The surface covered by the binder combines an exposed loop, rich in histidine and aspartate, with neighbouring strands and helices that present aromatic, aliphatic and charged side chains. It belongs to a DUF6429 domain-containing protein from Pseudomonadota, and the binder is an antibody Fv. All structures and binding effects here are computed estimates that still need testing by experiment.

Target sequence: MAINKDKIDDAALALLYLTLHDDYRAWKGFDWGVLGRLHDKGMIDDPVGKVKSVVFTHEGLERAKMLFKELFEEQDPGGKGRA

Starting design: VH: EVQLVESGGGLVQPGGSLRLSCAASGFTFSRSAMNWVRQAPGKGLEWVGEIRSKYSGHTTHYAESVKGRFTISRDDSKNSLYLQMNSLKTEDTAVYYCARLGLGKGPFDPDLDGKAPWGQGTTVTVSS VL: DIVMTQTPLSLSVTPGQPASISCKSSQSLDKRHPYELLNWVLQKPGQSPQRLIYEASKRDSGVPDRFSGSGSGTDFTLKISRVEAEDVGVYYCMQSYDLPTFGQGTKLEIK

The two are predicted to dock like this:
Amino acid sequence: MAINKDKIDDAALALLYLTLHDDYRAWKGFDWGVLGRLHDKGMIDDPVGKVKSVVFTHEGLERAKMLFKELFEEQDPGGKGRA
Amino acid sequence: EVQLVESGGGLVQPGGSLRLSCAASGFTFSRSAMNWVRQAPGKGLEWVGEIRSKYSGHTTHYAESVKGRFTISRDDSKNSLYLQMNSLKTEDTAVYYCARLGLGKGPFDPDLDGKAPWGQGTTVTVSS
Amino acid sequence: DIVMTQTPLSLSVTPGQPASISCKSSQSLDKRHPYELLNWVLQKPGQSPQRLIYEASKRDSGVPDRFSGSGSGTDFTLKISRVEAEDVGVYYCMQSYDLPTFGQGTKLEIK
């Protein structure tokens, strides 16, 4: 099974947005491989250090918001759970 | 609807003390950095200080002009921000605003009508 | 502290004419944070301040498109393409890259 690391990184970035505090910080809560790739992609500042949070870049926060909306916003407000 | 409402302003003599309060509603206060900004009569805006969210340990920072005399605190259970002002000087005479200066909204905060929340202000007059 | 310097400090503008306000920071503002760019705040007579522009160039909701912000690094500009009577007030630039600081303000009047 081939694993799509870019999709993992997108999901992680969206979930960092869930933990947003102090305007541009999120909890440091993912594997170092994921955080390292997000940093390499310009989505977060360098995650290495003692601080319990990561810092979004401008591009990173904008993309995190977009991905969160894409993945988790209900598209049919009256239809969720219909089956 | 987001609201910030300051209270506690008044007339005080130099060397005196005063405590300002700010009641917040309509957003996730506990995740937000909060600020005090003041405006002396006929003058521009001056940042006074900040207090960060509990996730940053309620860390505070102050303008040099007030450091050591003013203390910012918050009570997240009451959605309240406070400014304790000690050793007041005539230069501290101003309208004091509480404000949310940052742009970061979490996914559960309401999309405001584009107005950053500033309170109406409360007036502090330091005069003998 | 980052010092924000506004020019001019006062403008008197005929209705319908453009206006431009400059803001310079004492050090370059890093673009890596969402709001480390410049904000523009308007205080209309007798009112509390209100934000117009965030991230140097993005208008808040409800702000007319005759307002535009631009710039990067140390040099930022607010432009009003056609000034209207409701635009009177004092305009401040503000940075929050580090501890927040405001420019001195630019008073806009109609002549």

Binder residues carry H: for the heavy chain or L: for the light chain, and target residues have no prefix. Numbering runs sequentially along each chain. Each mutant is built on the baseline, the best design so far, and its changes carry forward only if it improves on that design.

At the start, CDR-H1 and CDR-H2 gather around target D22, with H:Y55 resting on H21 and W27. CDR-H3 lays H:P107 and H:F108 on a hydrophobic patch around L18. The light chain covers Y24, T57 and H58 and forms salt bridges to D45 and E62.

After H:R31L and H:R52D, the binder is predicted to hold the target more loosely than the baseline does. H:R31 normally hydrogen-bonds to the backbone of L18 and L20, which a leucine side chain cannot do. Aspartate at H:52 removes a positive charge near R25 but puts an acid beside D22. Either could hurt, though the mutant has no reliable pose to confirm it.

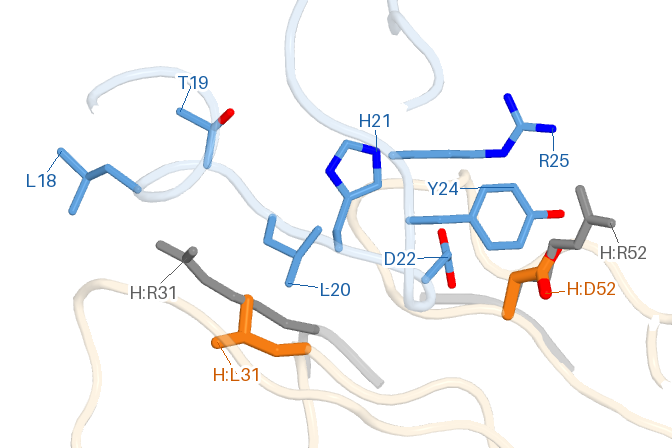
H:R31L and H:R52D overlaid on the baseline pose near L18, L20, D22 and R25, with old side chains gray, new ones orange and target residues blue. Only one of the repeated predictions is pictured each time, with dashes for its possible hydrogen bonds; the text goes by what most predictions agree on, which may be fewer bonds.

With H:R52E and H:Y55T, interaction with the target is expected to be disfavoured. The model cannot place this mutant with confidence. Glutamate would again bring negative charge toward D22, and threonine is probably too short to replace the tyrosine ring against H21 and W27.

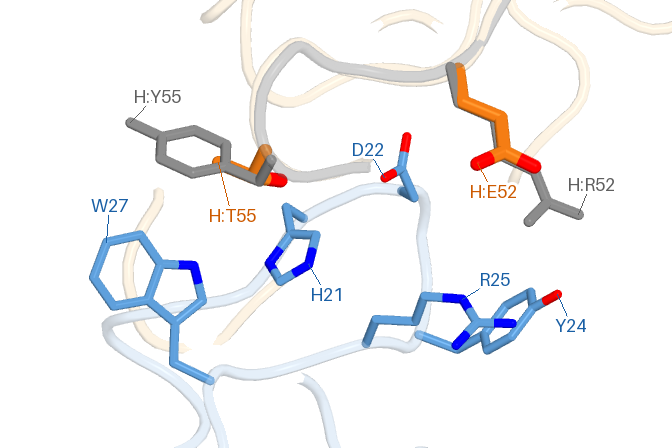
H:R52E and H:Y55T on the baseline pose, with H21, D22, R25 and W27.

The complex bearing H:G104M and H:P107N is likely looser than the baseline in the prediction, and its geometry is uncertain. H:G104 only grazes L20 and D23, whereas H:P107 sits against Y17, L18 and F68. A polar asparagine plausibly suits that hydrophobic patch poorly, but its effect cannot be separated from the methionine's.

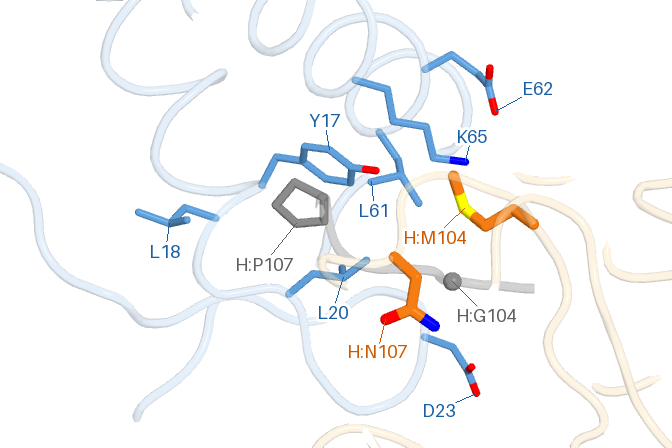
H:P107N and H:G104M on the baseline pose, with Y17, L18, L20 and D23.

After H:R52Q and L:H33W, the modelled hold on the target is weaker than the baseline's. L:H33 lies against Y24 and V55 and hydrogen-bonds to D45, an arrangement that the larger indole may not fit. Glutamine meanwhile removes the positive charge beside D22. No dependable pose shows where either new side chain goes.

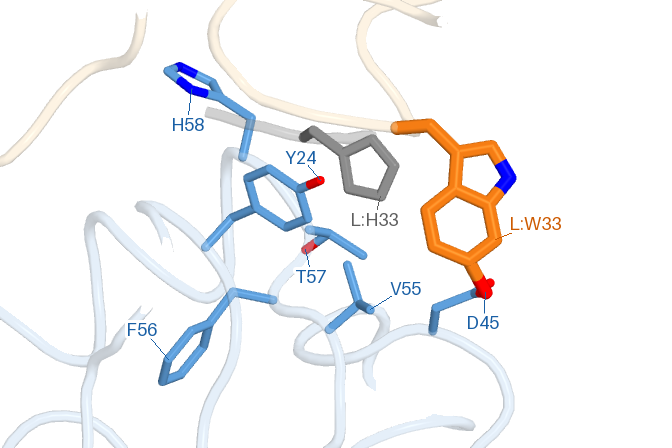
L:H33W with Y24, D45, V55 and H58.

Under H:S56Y and L:Y35F, binding is predicted to be disfavoured. The small H:S56 hydroxyl bonds to D22, and tyrosine would carry its hydroxyl much farther out. Phenylalanine retains the ring with which L:Y35 meets Y24, so it looks the milder change, although the new contacts are unresolved.

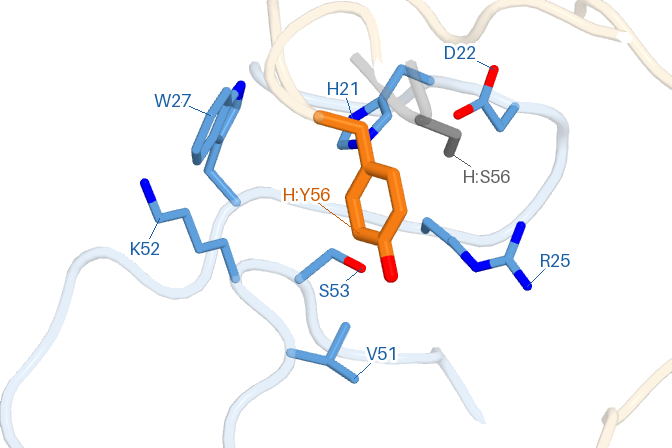
H:S56Y with H21, D22, R25 and W27.

The complex with H:Y55E and L:K31Y is computed to be looser than the baseline. Glutamate replaces the aromatic face on H21 and W27 with a flexible, charged group, a plausible loss of packing. L:K31 only brushes H58, and without a trustworthy pose there is no telling whether tyrosine adds anything there.

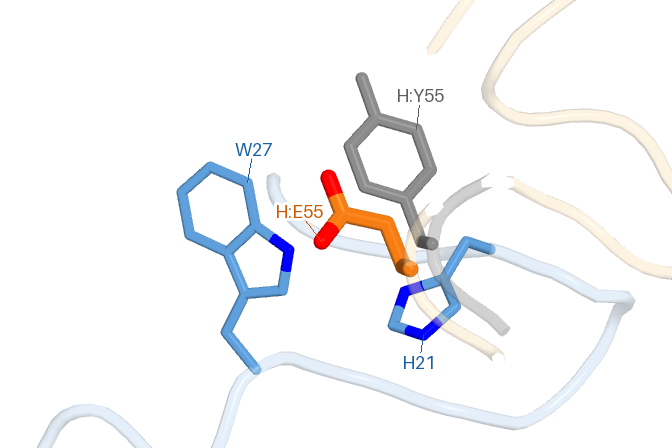
H:Y55E with H21 and W27.

After H:S32G and H:A33V, the binder is expected to grip less tightly than the baseline. Both original CDR-H1 residues sit at the fringe of D22, with H:A33 also near D23. These faint contacts do not explain the result, and the mutant's placement is uncertain. A shift in loop shape is one possibility.

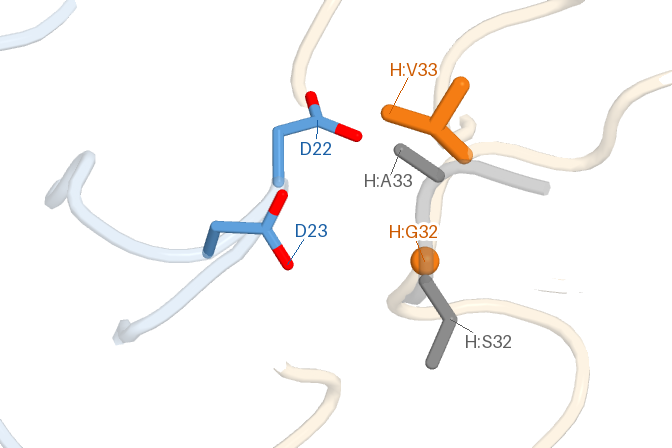
H:A33V and H:S32G with D22 and D23.

With H:S53R and H:G106P, the prediction disfavours the interaction. H:S53 hydrogen-bonds to D22 through both backbone and side chain, and arginine may be too long for that geometry despite its complementary charge. H:G106 skims Y17 and L20, where proline would restrict the backbone. No clear binding mode emerges.

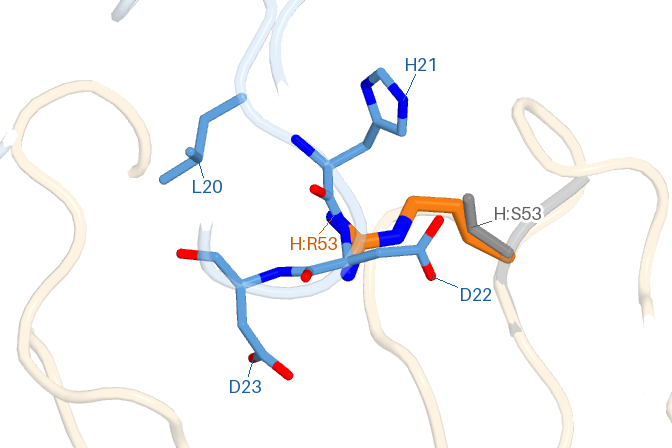
H:S53R on the baseline pose, with L20, H21, D22 and D23.

The modelled complex carrying H:Y55S and L:R32W is likely looser than the baseline. Serine gives up the ring that covers H21 and W27. Tryptophan cannot reproduce the salt bridge from L:R32 to D45 and might disturb its contacts with T57 and H58. Both readings rest on the baseline structure, since the mutant's is unreliable.

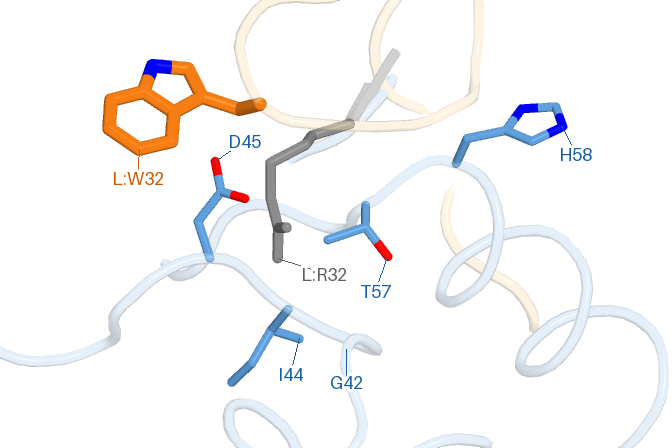
L:R32W on the baseline pose, with D45, T57 and H58.

After H:G106P and L:Y35F, the predicted hold is looser than the baseline's, with no settled pose. Proline may distort CDR-H3 beside Y17 and L20, while phenylalanine removes a hydroxyl from the ring on Y24. Each change has appeared before with another partner, but neither is isolated.

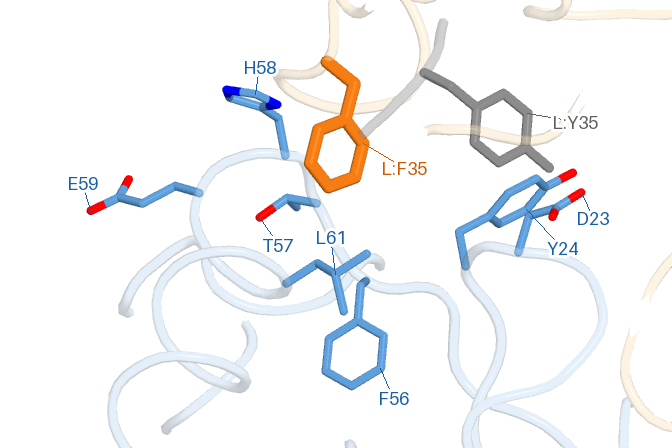
L:Y35F on the baseline pose, with Y24, F56, T57 and H58.

Under H:S56D and L:Y35F, association is computed to be disfavoured. Aspartate turns a hydrogen-bond donor to D22 into a like-charged neighbour. The lost tyrosine hydroxyl could also matter, because every mutant containing L:Y35F has fallen behind. The pose is too uncertain to decide.

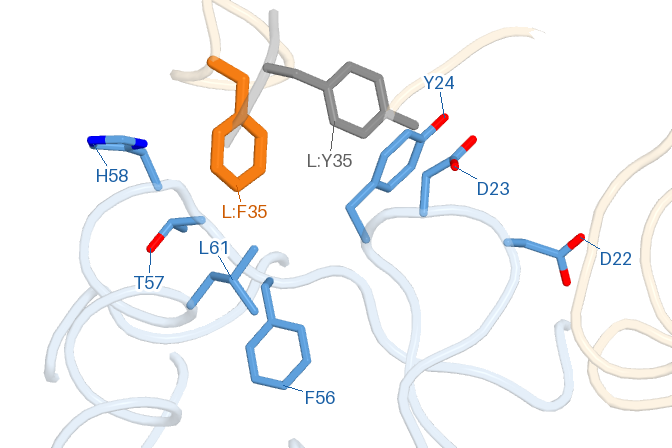
L:Y35F with Y24, F56, T57 and L61.

The complex bearing H:R52F and H:S56I is expected to be looser than the baseline. The arginine lying against D22 and the serine bonded to it both become hydrophobic. This would probably leave the carboxylate short of polar partners, though the model offers no firm placement.

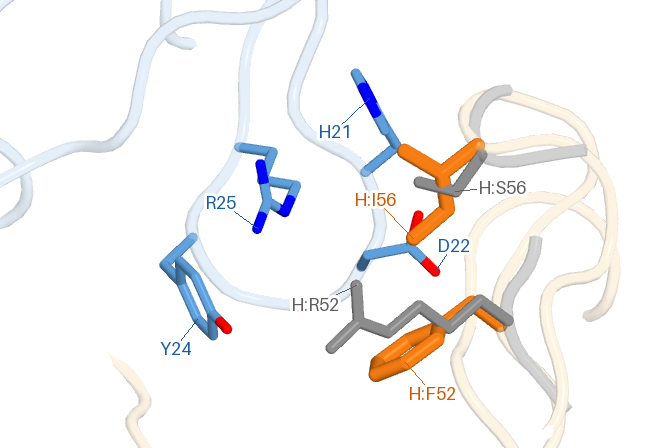
H:S56I and H:R52F on the baseline pose, with H21, D22 and R25.

After H:R52K and H:G104H, the binder is predicted to hold the target more tightly than the baseline does. Lysine stays against D22 and keeps the positive charge, without arginine's close approach to R25. Where glycine hardly reached L20 and D23, H:H104 now lies against Y24, L61 and K65 and hydrogen-bonds to K65. The neighbouring H:L103 gains a backbone hydrogen bond to D23. Reduced repulsion and a better-filled interface may both contribute, and both changes enter the baseline.

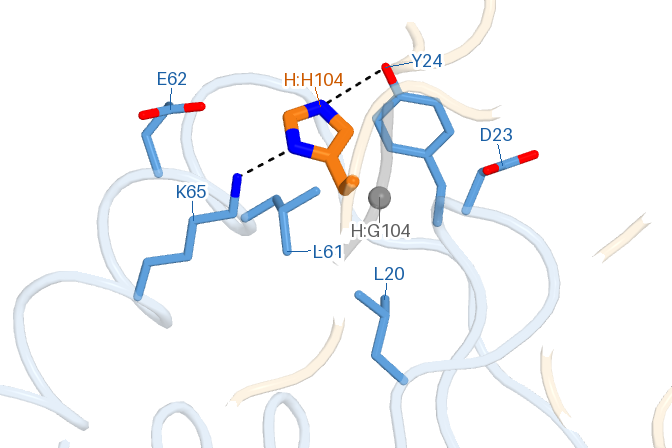
H:G104H with D23, Y24, L61 and K65.

With H:Y55H and H:P107L, interaction is predicted to be strongly disfavoured relative to this new baseline. Histidine still meets H21 and W27, and leucine still meets Y17, L18 and F68. The losses appear elsewhere: H:R31 comes away from H21, and H:H104 loses its packing with L61 and its bond to K65. Proline may help shape CDR-H3 so that H:H104 stays seated, although the smaller ring at H:55 could share the blame.

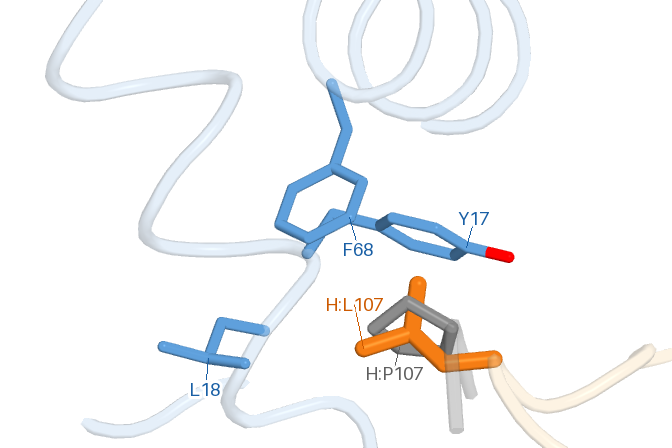
H:P107L with Y17, L18 and F68.

The complex with H:R31H and H:G102S is modelled as looser than the baseline. Histidine preserves the contacts with L20, H21 and D22 but drops the hydrogen bond to the L18 backbone, perhaps for lack of arginine's reach. Serine at H:102, like glycine, scarcely meets D23. Added packing of L:H33 on Y24 and L:Y35 on H58 apparently does not compensate.

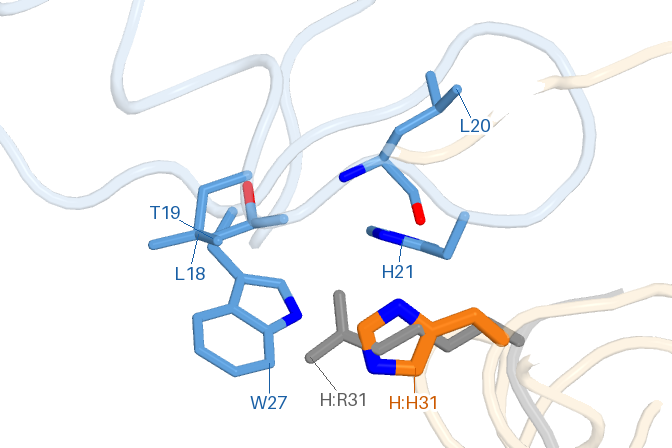
H:R31H with L18, T19, L20 and H21.

After H:A33N and L:P34W, the computed grip is weaker than the baseline's. Asparagine turns a glancing contact with D22 into a hydrogen bond, and new bonds also join L:Y35 to the F56 backbone and L:K58 to H58. However, L:P34 nestles among Y24, V55, F56 and T57 in the current baseline, while tryptophan keeps only T57. A poor fit of the bulky ring may outweigh the extra hydrogen bonds.

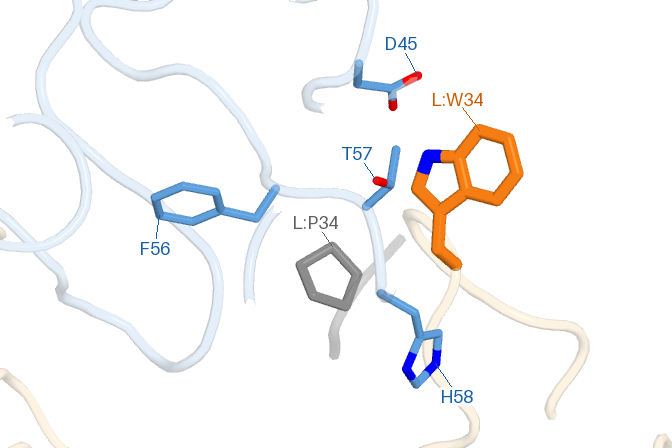
L:P34W with D45, F56, T57 and H58, the old binder overlaid on the new pose.

Under H:K105Y and L:P34G, interaction with the target is expected to be favoured. The changed residues' own contacts do not explain this: H:105 loses its backbone hydrogen bond to Y17 and only brushes L20, and glycine at L:34 makes no lasting contact. Elsewhere, H:D113 gains a salt bridge with K65, L:Y35 settles against H58, and L:E55 hydrogen-bonds to Y24. A more flexible CDR-L1 may let its neighbours seat better, but neither change can take sole credit. Both join the baseline.

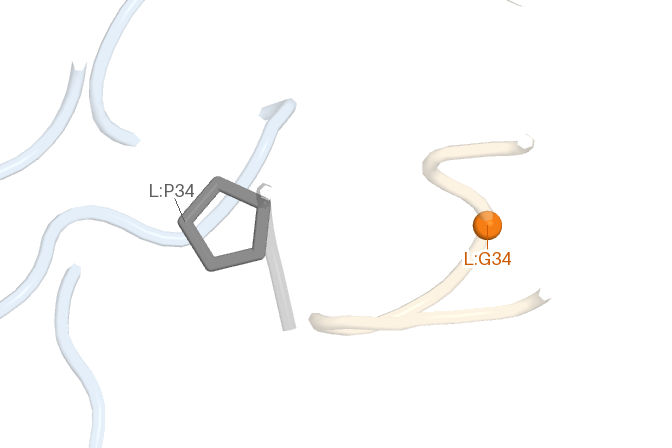
L:P34G, with the old binder overlaid on the new pose and no target residue close enough to draw.

The complex bearing L:D30P and L:D60A is predicted to be tighter than the baseline. Neither position, in CDR-L1 and CDR-L2 respectively, touches the target steadily before or after. Hydrogen bonds appear from H:R31 to the T19 backbone, from the H:Y105 backbone to Y17, and from L:H33 to D45. In exchange, Y24 loses its packing with H:H104 and its bond to L:E55, and the H:D113 salt bridge to K65 disappears. The benefit is presumably indirect, perhaps from proline shaping the loop or from less negative charge facing an acidic surface. Both changes are kept.

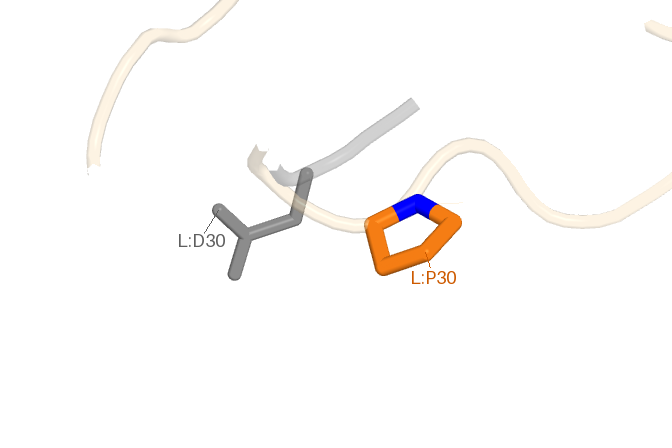
L:D30P, with no target residue close enough to draw.

The best design overall combines H:R52K, H:G104H, H:K105Y, L:D30P, L:P34G and L:D60A. Its predicted binding is far better than that of the starting design, and its interface is modelled with confidence.

Final design: VH: EVQLVESGGGLVQPGGSLRLSCAASGFTFSRSAMNWVRQAPGKGLEWVGEIKSKYSGHTTHYAESVKGRFTISRDDSKNSLYLQMNSLKTEDTAVYYCARLGLHYGPFDPDLDGKAPWGQGTTVTVSS VL: DIVMTQTPLSLSVTPGQPASISCKSSQSLPKRHGYELLNWVLQKPGQSPQRLIYEASKRASGVPDRFSGSGSGTDFTLKISRVEAEDVGVYYCMQSYDLPTFGQGTKLEIK

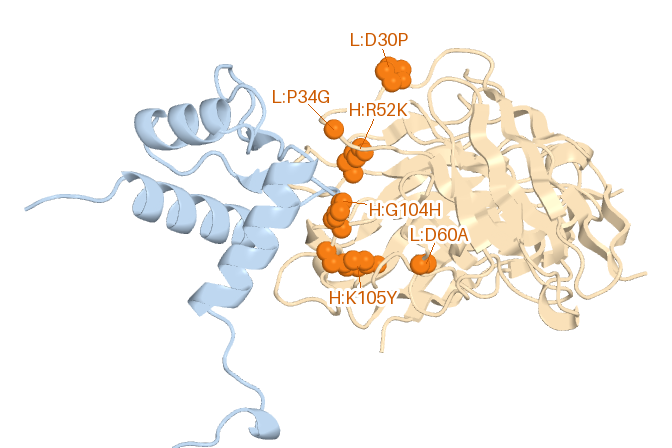
The whole final complex, with the target pale blue, the binder pale orange and side chains that differ from the start as orange spheres.

The predictions favour a binder that surrounds D22 with polar partners: small hydroxyls at H:53 and H:56, and lysine at H:52. Beside them, a long arginine at H:31 bonds to the target backbone at T19 and L20, and tyrosine at H:55 covers H21 and W27. In CDR-H3, they favour histidine at H:104 against D23, L61 and K65, backbone hydrogen bonds to D23 and Y17, and H:P107 and H:F108 on the hydrophobic patch around L18.

On the light chain, the preferred arrangement has L:H33 bonded to D45, while L:Y35 lies against Y24 and H58 and bonds to the backbone of F56 and T57. Glycine at L:34 and uncharged residues at L:30 and L:60 accompany this arrangement without steady contacts of their own.

Because the changes come in pairs, the cautions for individual positions are inferences. The predictions argue against acidic or bulky hydrophobic side chains around D22, tryptophan at L:32 through L:34, proline at H:106, and replacing H:R31, H:Y55, H:P107 or L:Y35, even where the substitute seems able to touch the same target residues.